# Nanobody substitutions against a Roseateles DUF2917 protein

The target is a DUF2917 domain-containing protein from unclassified Roseateles.

Target sequence, possibly one domain of the protein: MNTASIDAQELALPRRGPVQHLDCEAGAAAELLVLEGRVWLTREGWLDDHFLAAGERWTVAGPARLHVSADGGDAALLALRRRSG

Starting nanobody, numbered sequentially along the chain: EVQLVESGGGLVQPGGSLRLSCAASGVTSRKNAWGWFRQAPGKGREFVATHVYIDGEPRTNYADSVKGRFTISRDNAGNSVYLQMNSLRAEDTAVYYCLFLERLDPVLGRVKEYWGQGTQVTVSS

Folding the sequences together gives this model.
Amino acid sequence: MNTASIDAQELALPRRGPVQHLDCEAGAAAELLVLEGRVWLTREGWLDDHFLAAGERWTVAGPARLHVSADGGDAALLALRRRSG
Amino acid sequence: EVQLVESGGGLVQPGGSLRLSCAASGVTSRKNAWGWFRQAPGKGREFVATHVYIDGEPRTNYADSVKGRFTISRDNAGNSVYLQMNSLRAEDTAVYYCLFLERLDPVLGRVKEYWGQGTQVTVSS
């Protein structure tokens, strides 16, 4: 039997690049997995900062708007998957 | 349609070595991302290593617990990933899972994420 696949998005964060926005709708969830580098992550309306290194993952239930950028002076790469329900 | 086949697990004494392989068939793109994760009994799936490309340049990352002992690599064709595990310890006992991200559209960042079935590694006297 074939290996099951999950649709996802790869997001590159350039070194010293702008903050990027990721939205998660109500009733959905988003999971981020850092593949390379370090990611600075915040959630709009919340005071907590999250710093994620390669191999770390972070999950949020919507509704949420996330702000992500590369941290530490080099590019970062993350995989993002969203799940409804 | 991609299929992942993992191999190379087994029983080994502490201090020994094993080499895990994960082959992807049906791959149509070139610079995909790979990873190894592991899951010990009663624990969550833990990061071990990744091999990715950023701006065409290869990058590798390792969990602190395996740095200096494990090496991730891939073949030149890019259809297989390997994990060379040296100086194995009892705490390395786990089912090891291959992660493969097939890049479908690098401009839009669209990928398909695949996980292997797992291969058991047991480090015991």
């Amino acid at each position: 039997m074939n290996t099951a696949s999950i649709d996802a998005q790869e997001l590159a964060l350039p070194r010293r690049g702008p903050v990027q926005h990721l939205d998660c709708e109500a009733g959905a969830a988003a999971e981020l997995l850092v593949l390379e580098g370090r990611v600075w992550l915040t959630r709009e309306g919340w005071l907590d900062d999250h710093f994620l290194a390669a191999g770390e993952r972070w999950t949020v239930a919507g509704p949420a708007r996330l702000h992500v950028s590369a941290d530490g002076g080099d590019a970062a790469l993350l995989a993002l998957r969203r799940r409804s329900g | 349609e991609v299929q992942l086949v993992e191999s190379g697990g087994g029983l080994v004494q502490p201090g020994g070595s094993l080499r895990l392989s994960c082959a992807a068939s049906g791959v149509t793109s070139r610079k995909n991302a790979w990873g190894w994760f592991r899951q010990a009994p009663g624990k969550g799936r833990e990061f071990v290593a990744t091999h990715v490309y950023i701006d065409g340049e290869p990058r590798t990352n390792y969990a602190d617990s395996v740095k200096g002992r494990f090496t991730i690599s891939r073949d030149n064709a890019g259809n297989s990933v390997y994990l060379q595990m040296n100086s194995l310890r009892a705490e390395d006992t786990a089912v090891y899972y291959c992660l493969f991200l097939e890049r479908l559209d690098p401009v839009l960042g669209r990928v398909k994420e695949y996980w292997g079935q797992g291969t058991q590694v047991t480090v015991s006297s």

Nothing here was measured in a lab: both the structures and the effect of each change are computational predictions.

## CDR3 and the target's N-terminal segment

The variant combining R103H and Y114N is predicted to bind worse than the starting design. Originally, binder Arg103 forms a salt bridge with target Glu10, and binder Tyr114 lies against target Thr3, Ala4 and Ser5. The variant cannot be placed reliably on the target. Losing either the positive charge or the broad aromatic surface could be responsible.

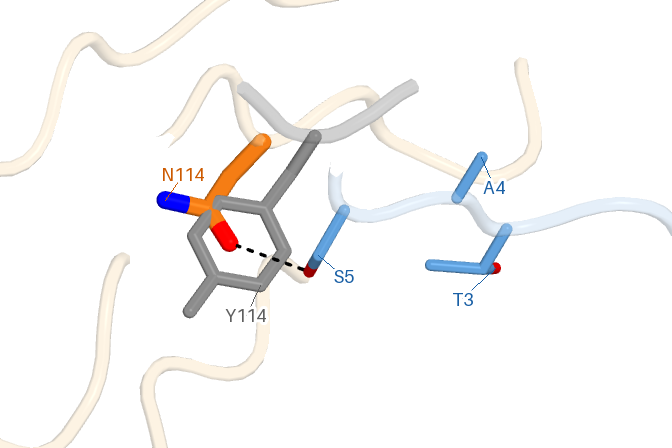
Y114N near target Thr3, Ala4 and Ser5, with the old side chain in gray, the new one in orange and target residues in blue. Dashes in these pictures mark polar contacts in a single prediction; a bond that most other predictions lack is treated as absent in the text.

## Hydrophobic side chains in CDR2 and CDR3

I54L, in CDR2, is predicted to bind better and becomes the best design so far. Binder Ile54 touches target Glu36, Ala75, Ala76 and Leu77, whereas leucine keeps only the nonpolar partners. Moving the branch farther from the backbone may fit this patch more comfortably.

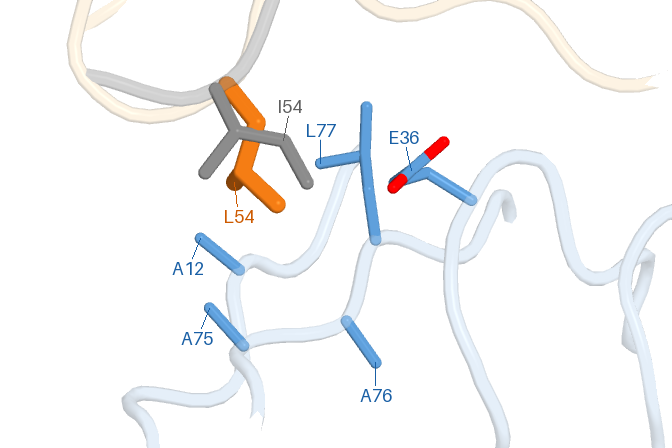
I54L with target Ala12, Glu36, Ala75, Ala76 and Leu77.

V111Y, in CDR3, is predicted to be strongly deleterious. Binder Val111 makes a backbone-to-backbone hydrogen bond with target Ala8 and rests along Ala8, Gln9 and Glu10. With tyrosine, no dependable complex emerges, perhaps because a rigid ring cannot fit where the two backbones pair. Valine stays.

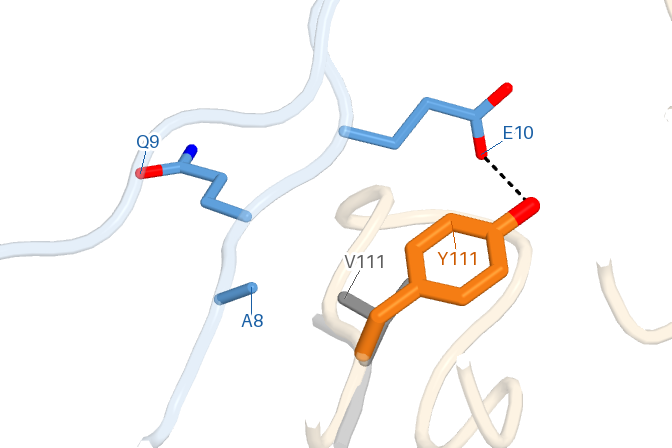
V111Y with target Ala8, Gln9 and Glu10.

For V52I, in CDR2, the prediction is worse binding, so it is dropped. Binder Val52 contacts target Glu36 and Leu77, while isoleucine meets Leu35 instead. Binder Leu54 also loses target Ala75 and Ala76, and binder Asn61 loses its hydrogen bond to the target Leu35 backbone. The added carbon appears to displace its neighbors.

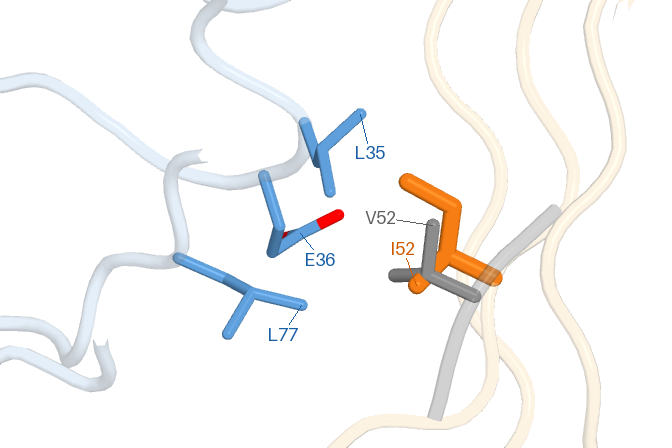
V52I with target Leu35, Glu36 and Leu77.

Together, L54V and G109E are predicted to be deleterious and are not kept. The shorter binder Val54 gives up target Ala75, Ala76 and Leu77 and touches Glu36. In CDR3, Glu109 retains glycine's backbone hydrogen bond with target Glu10, adds a hydrogen bond to Gln9 and contacts Leu11. Lost hydrophobic contact may outweigh those gains, though a new negative charge near target Glu10 could also hurt.

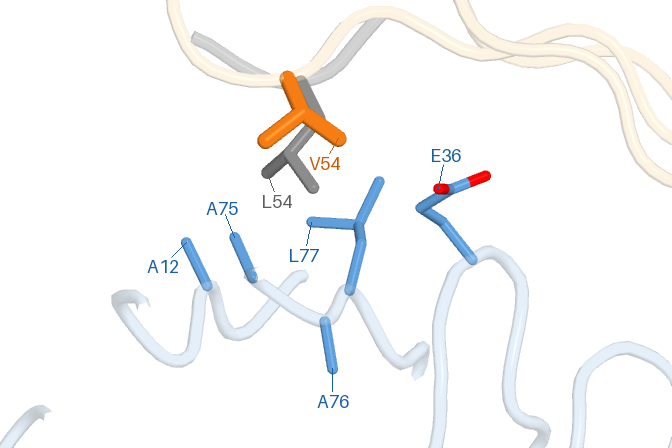
L54V with target Ala12, Glu36, Ala75, Ala76 and Leu77.

L108F, in CDR3, is predicted to be neutral and is left out. Binder Leu108 only grazes target Gln9. Phe108 hydrogen-bonds to that residue through backbone, but its ring finds no surface to cover.

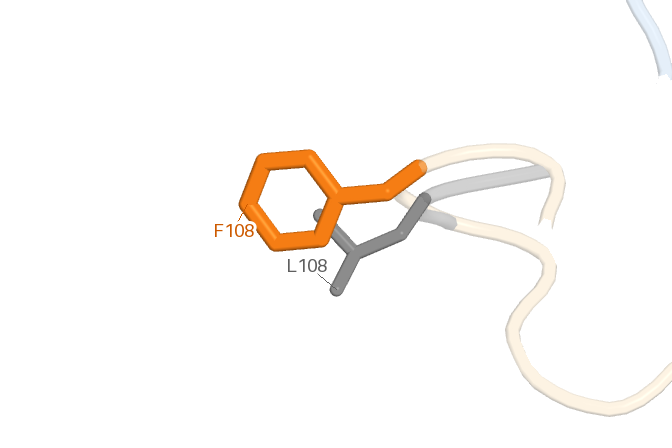
L108F, with no target residue close enough to be drawn.

With V52G, the nanobody is predicted to bind much worse. Glycine removes the binder side chain that meets target Glu36 and Leu77, and the modelled binding mode becomes uncertain. A cavity or a looser CDR2 could explain this. Valine is retained, having outperformed both a larger and a smaller residue.

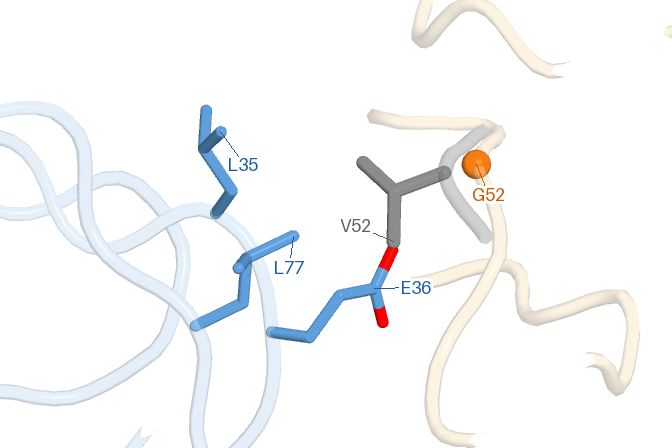
V52G with target Leu35, Glu36 and Leu77.

R110Q, in CDR3, leaves predicted binding about the same and is not adopted. Either side chain just brushes target Ala8, so the charge seems dispensable. Elsewhere, binder Leu54 gains contact with target Glu36, and binder Gln3 loses a hydrogen bond to target Asn2.

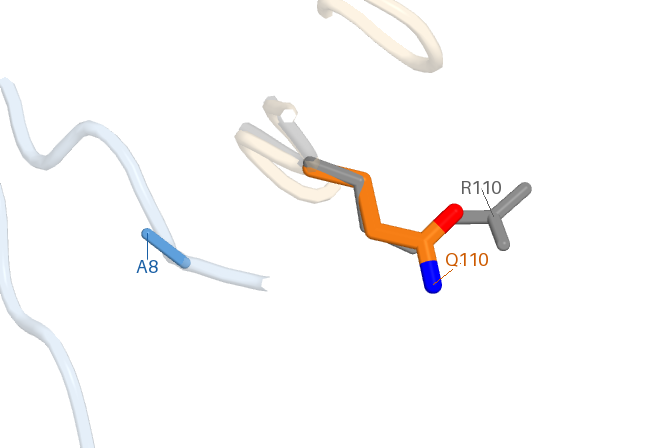
R110Q with target Ala8.

## Around target Leu35

T50W, in CDR2, is predicted to bind far worse and is discarded. Binder Thr50 hydrogen-bonds to the backbone of target Leu35, whereas the tryptophan variant has no trustworthy placement. The substitution removes the hydroxyl and probably crowds a spot where the chains approach closely.

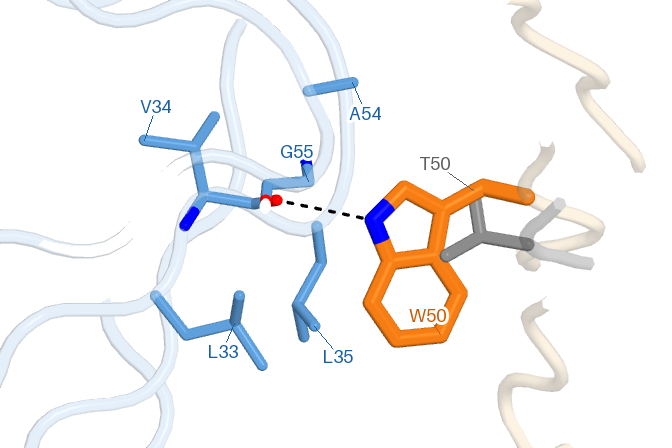
T50W with target Leu33, Val34, Leu35, Ala54 and Gly55.

The CDR3 pair L101F and V111M is predicted to be beneficial, and both join Leu54 in the best design so far. Binder Leu101 touches only target Leu35, but phenylalanine spans Ala8, Leu33, Leu35 and Ala79. Binder Met111 keeps the backbone bond to target Ala8 and its contacts with Ala8 and Glu10, while exchanging Gln9 for Ala79. The two plausibly cover the nonpolar face of these strands more fully, although this variant cannot divide the credit.

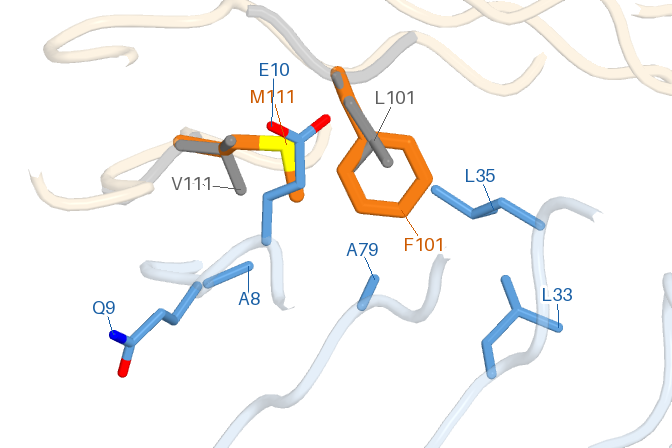
V111M and L101F with target Ala8, Gln9, Glu10, Leu33, Leu35 and Ala79.

A33P, in CDR1, is predicted to bind better and is carried forward. Binder Ala33 has no consistent target contact, while proline reaches target Leu35, and binder Val52 gains contact with target Glu36. The ring adds nonpolar surface and may also steady the loop.

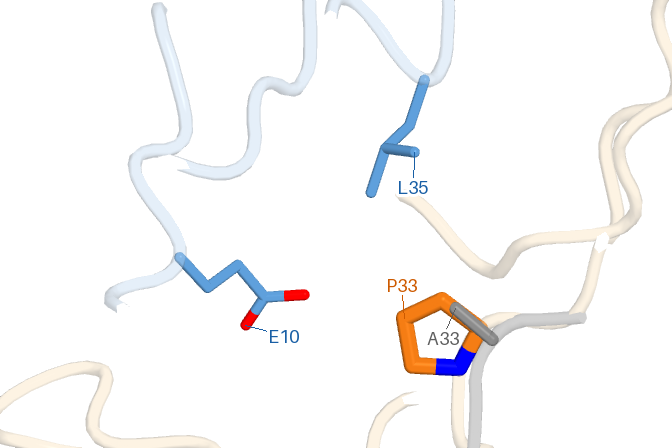
A33P with target Glu10 and Leu35.

## Polar and peripheral positions

Combining Y53I in CDR2 with R103K in CDR3 is predicted to be neutral, and neither is kept. Binder Tyr53 skims target Leu77, isoleucine makes no lasting contact, and neighboring Leu54 loses its contact with that same target residue. Binder Lys103 preserves the salt bridge to target Glu10, suggesting that either positive side chain can serve.

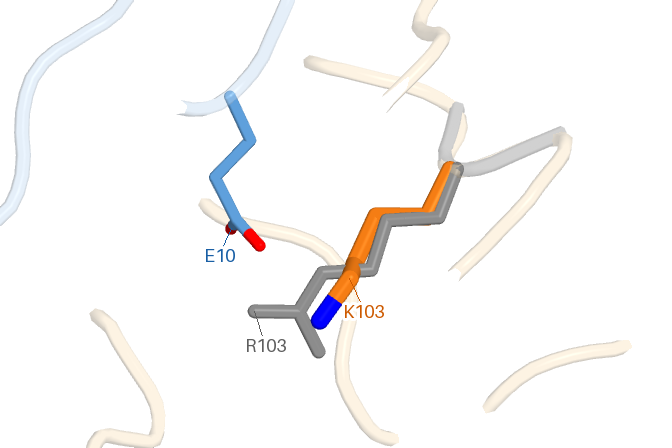
R103K with target Glu10.

K112L, in CDR3, makes no clear difference to predicted binding, so lysine remains. Binder Lys112 touches target Ser5 and forms a salt bridge with Asp7, while leucine simply lies against both. Surface contact may compensate for the lost charge pair.

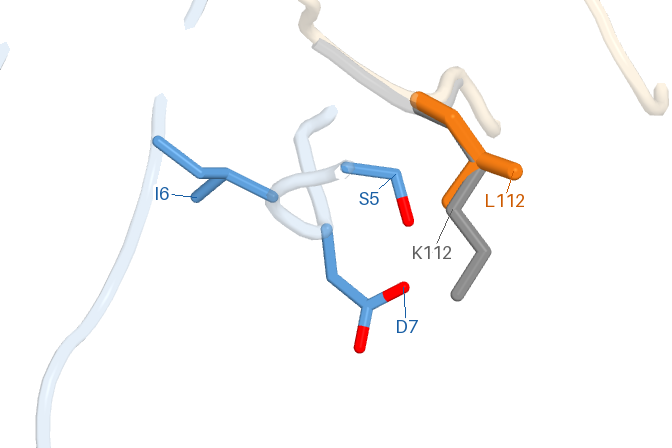
K112L with target Ser5, Ile6 and Asp7.

D55N, in CDR2, is predicted to be neutral and is passed over. Both aspartate and asparagine sit at the fringe of target Ala75, with no evident partner for a charge.

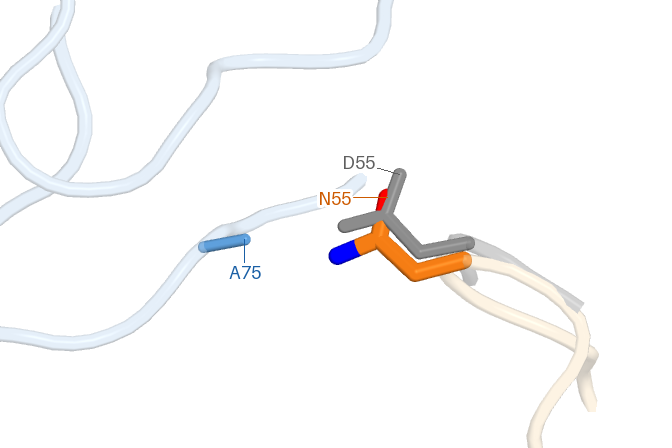
D55N with target Ala75.

Predicted binding holds level with R110K, and arginine stays. Binder Lys110 makes the same marginal contact with target Ala8, consistent with a side chain that contributes little.

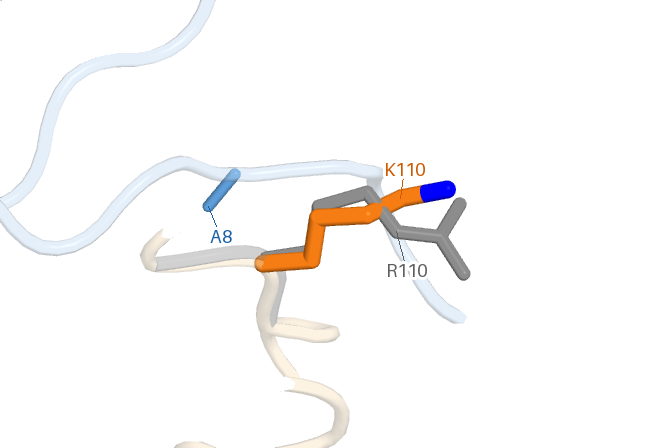
R110K with target Ala8.

## The patches at target Leu77 and Ala79

The variant with L54R and M111L is predicted to bind much worse and is set aside. Binder Arg54 gains salt bridges to target Glu36 and Asp74 but abandons Ala76 and Leu77. Binder Leu111 keeps the backbone bond to target Ala8 yet misses Ala79. Binder Asn61 also loses its hydrogen bond to target Glu36, and binder Phe101 loses target Ala8. Either substitution could be at fault, but the new salt bridges do not rescue the pair.

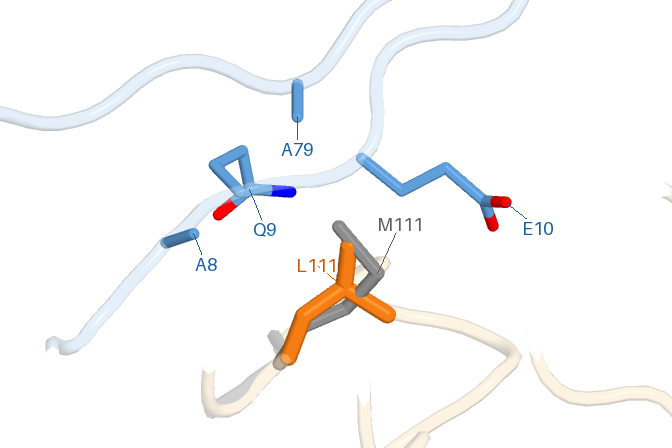
M111L with target Ala8, Gln9, Glu10 and Ala79.

M111A is predicted to be deleterious, so methionine stays. Binder Ala111 preserves the backbone bond but loses methionine's side-chain contact with target Ala8 and Ala79. Binder Asn61 also loses its bond to the target Leu35 backbone. This single substitution suggests that the side chain matters beyond the backbone pairing.

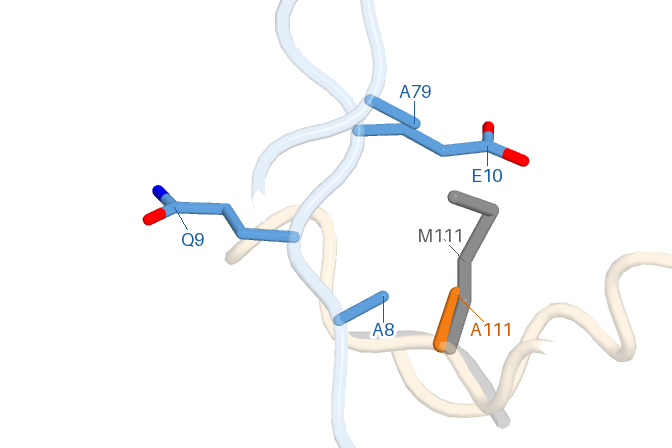
M111A with target Ala8, Gln9, Glu10 and Ala79.

## The overall design and the target's preferences

The best design overall carries A33P, I54L, L101F and V111M. It is predicted to bind far better than the start, with moderate confidence in the modelled interface.

Final sequence: EVQLVESGGGLVQPGGSLRLSCAASGVTSRKNPWGWFRQAPGKGREFVATHVYLDGEPRTNYADSVKGRFTISRDNAGNSVYLQMNSLRAEDTAVYYCLFFERLDPVLGRMKEYWGQGTQVTVSS

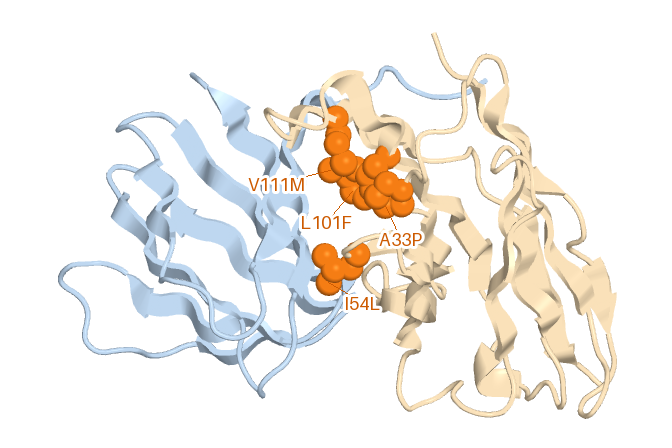
The final complex, with the target in pale blue, the binder in pale orange and side chains that differ from the start as orange spheres.

The predictions favor well-fitted nonpolar coverage of target Ala8, Leu35, Leu77 and Ala79. On the binder, that means proline at 33, valine at 52, leucine at 54, and phenylalanine at 101 paired with a long, flexible methionine at 111. Framework Phe37 and Phe47 extend this coverage but were never varied.

The favored design also pairs the backbones of binder residues 109, 111 and 113 with target Glu10, Ala8 and Ile6. It keeps a small hydrogen-bonding threonine at binder position 50 and a positive residue at 103, facing target Glu10. Binder Arg59, Asn61 and Glu113 supply further polar contacts whose importance is untested. Binder positions 53, 55, 108, 110 and 112 tolerate the changes tried, without predicted gain.

The predictions argue against bulky aromatics at binder positions 50 and 111, enlarging or removing the side chain at 52, and trimming 111 to alanine. Valine or arginine at 54, and replacing Arg103 and Tyr114 with histidine and asparagine, also look unfavorable, though that evidence comes only from paired substitutions.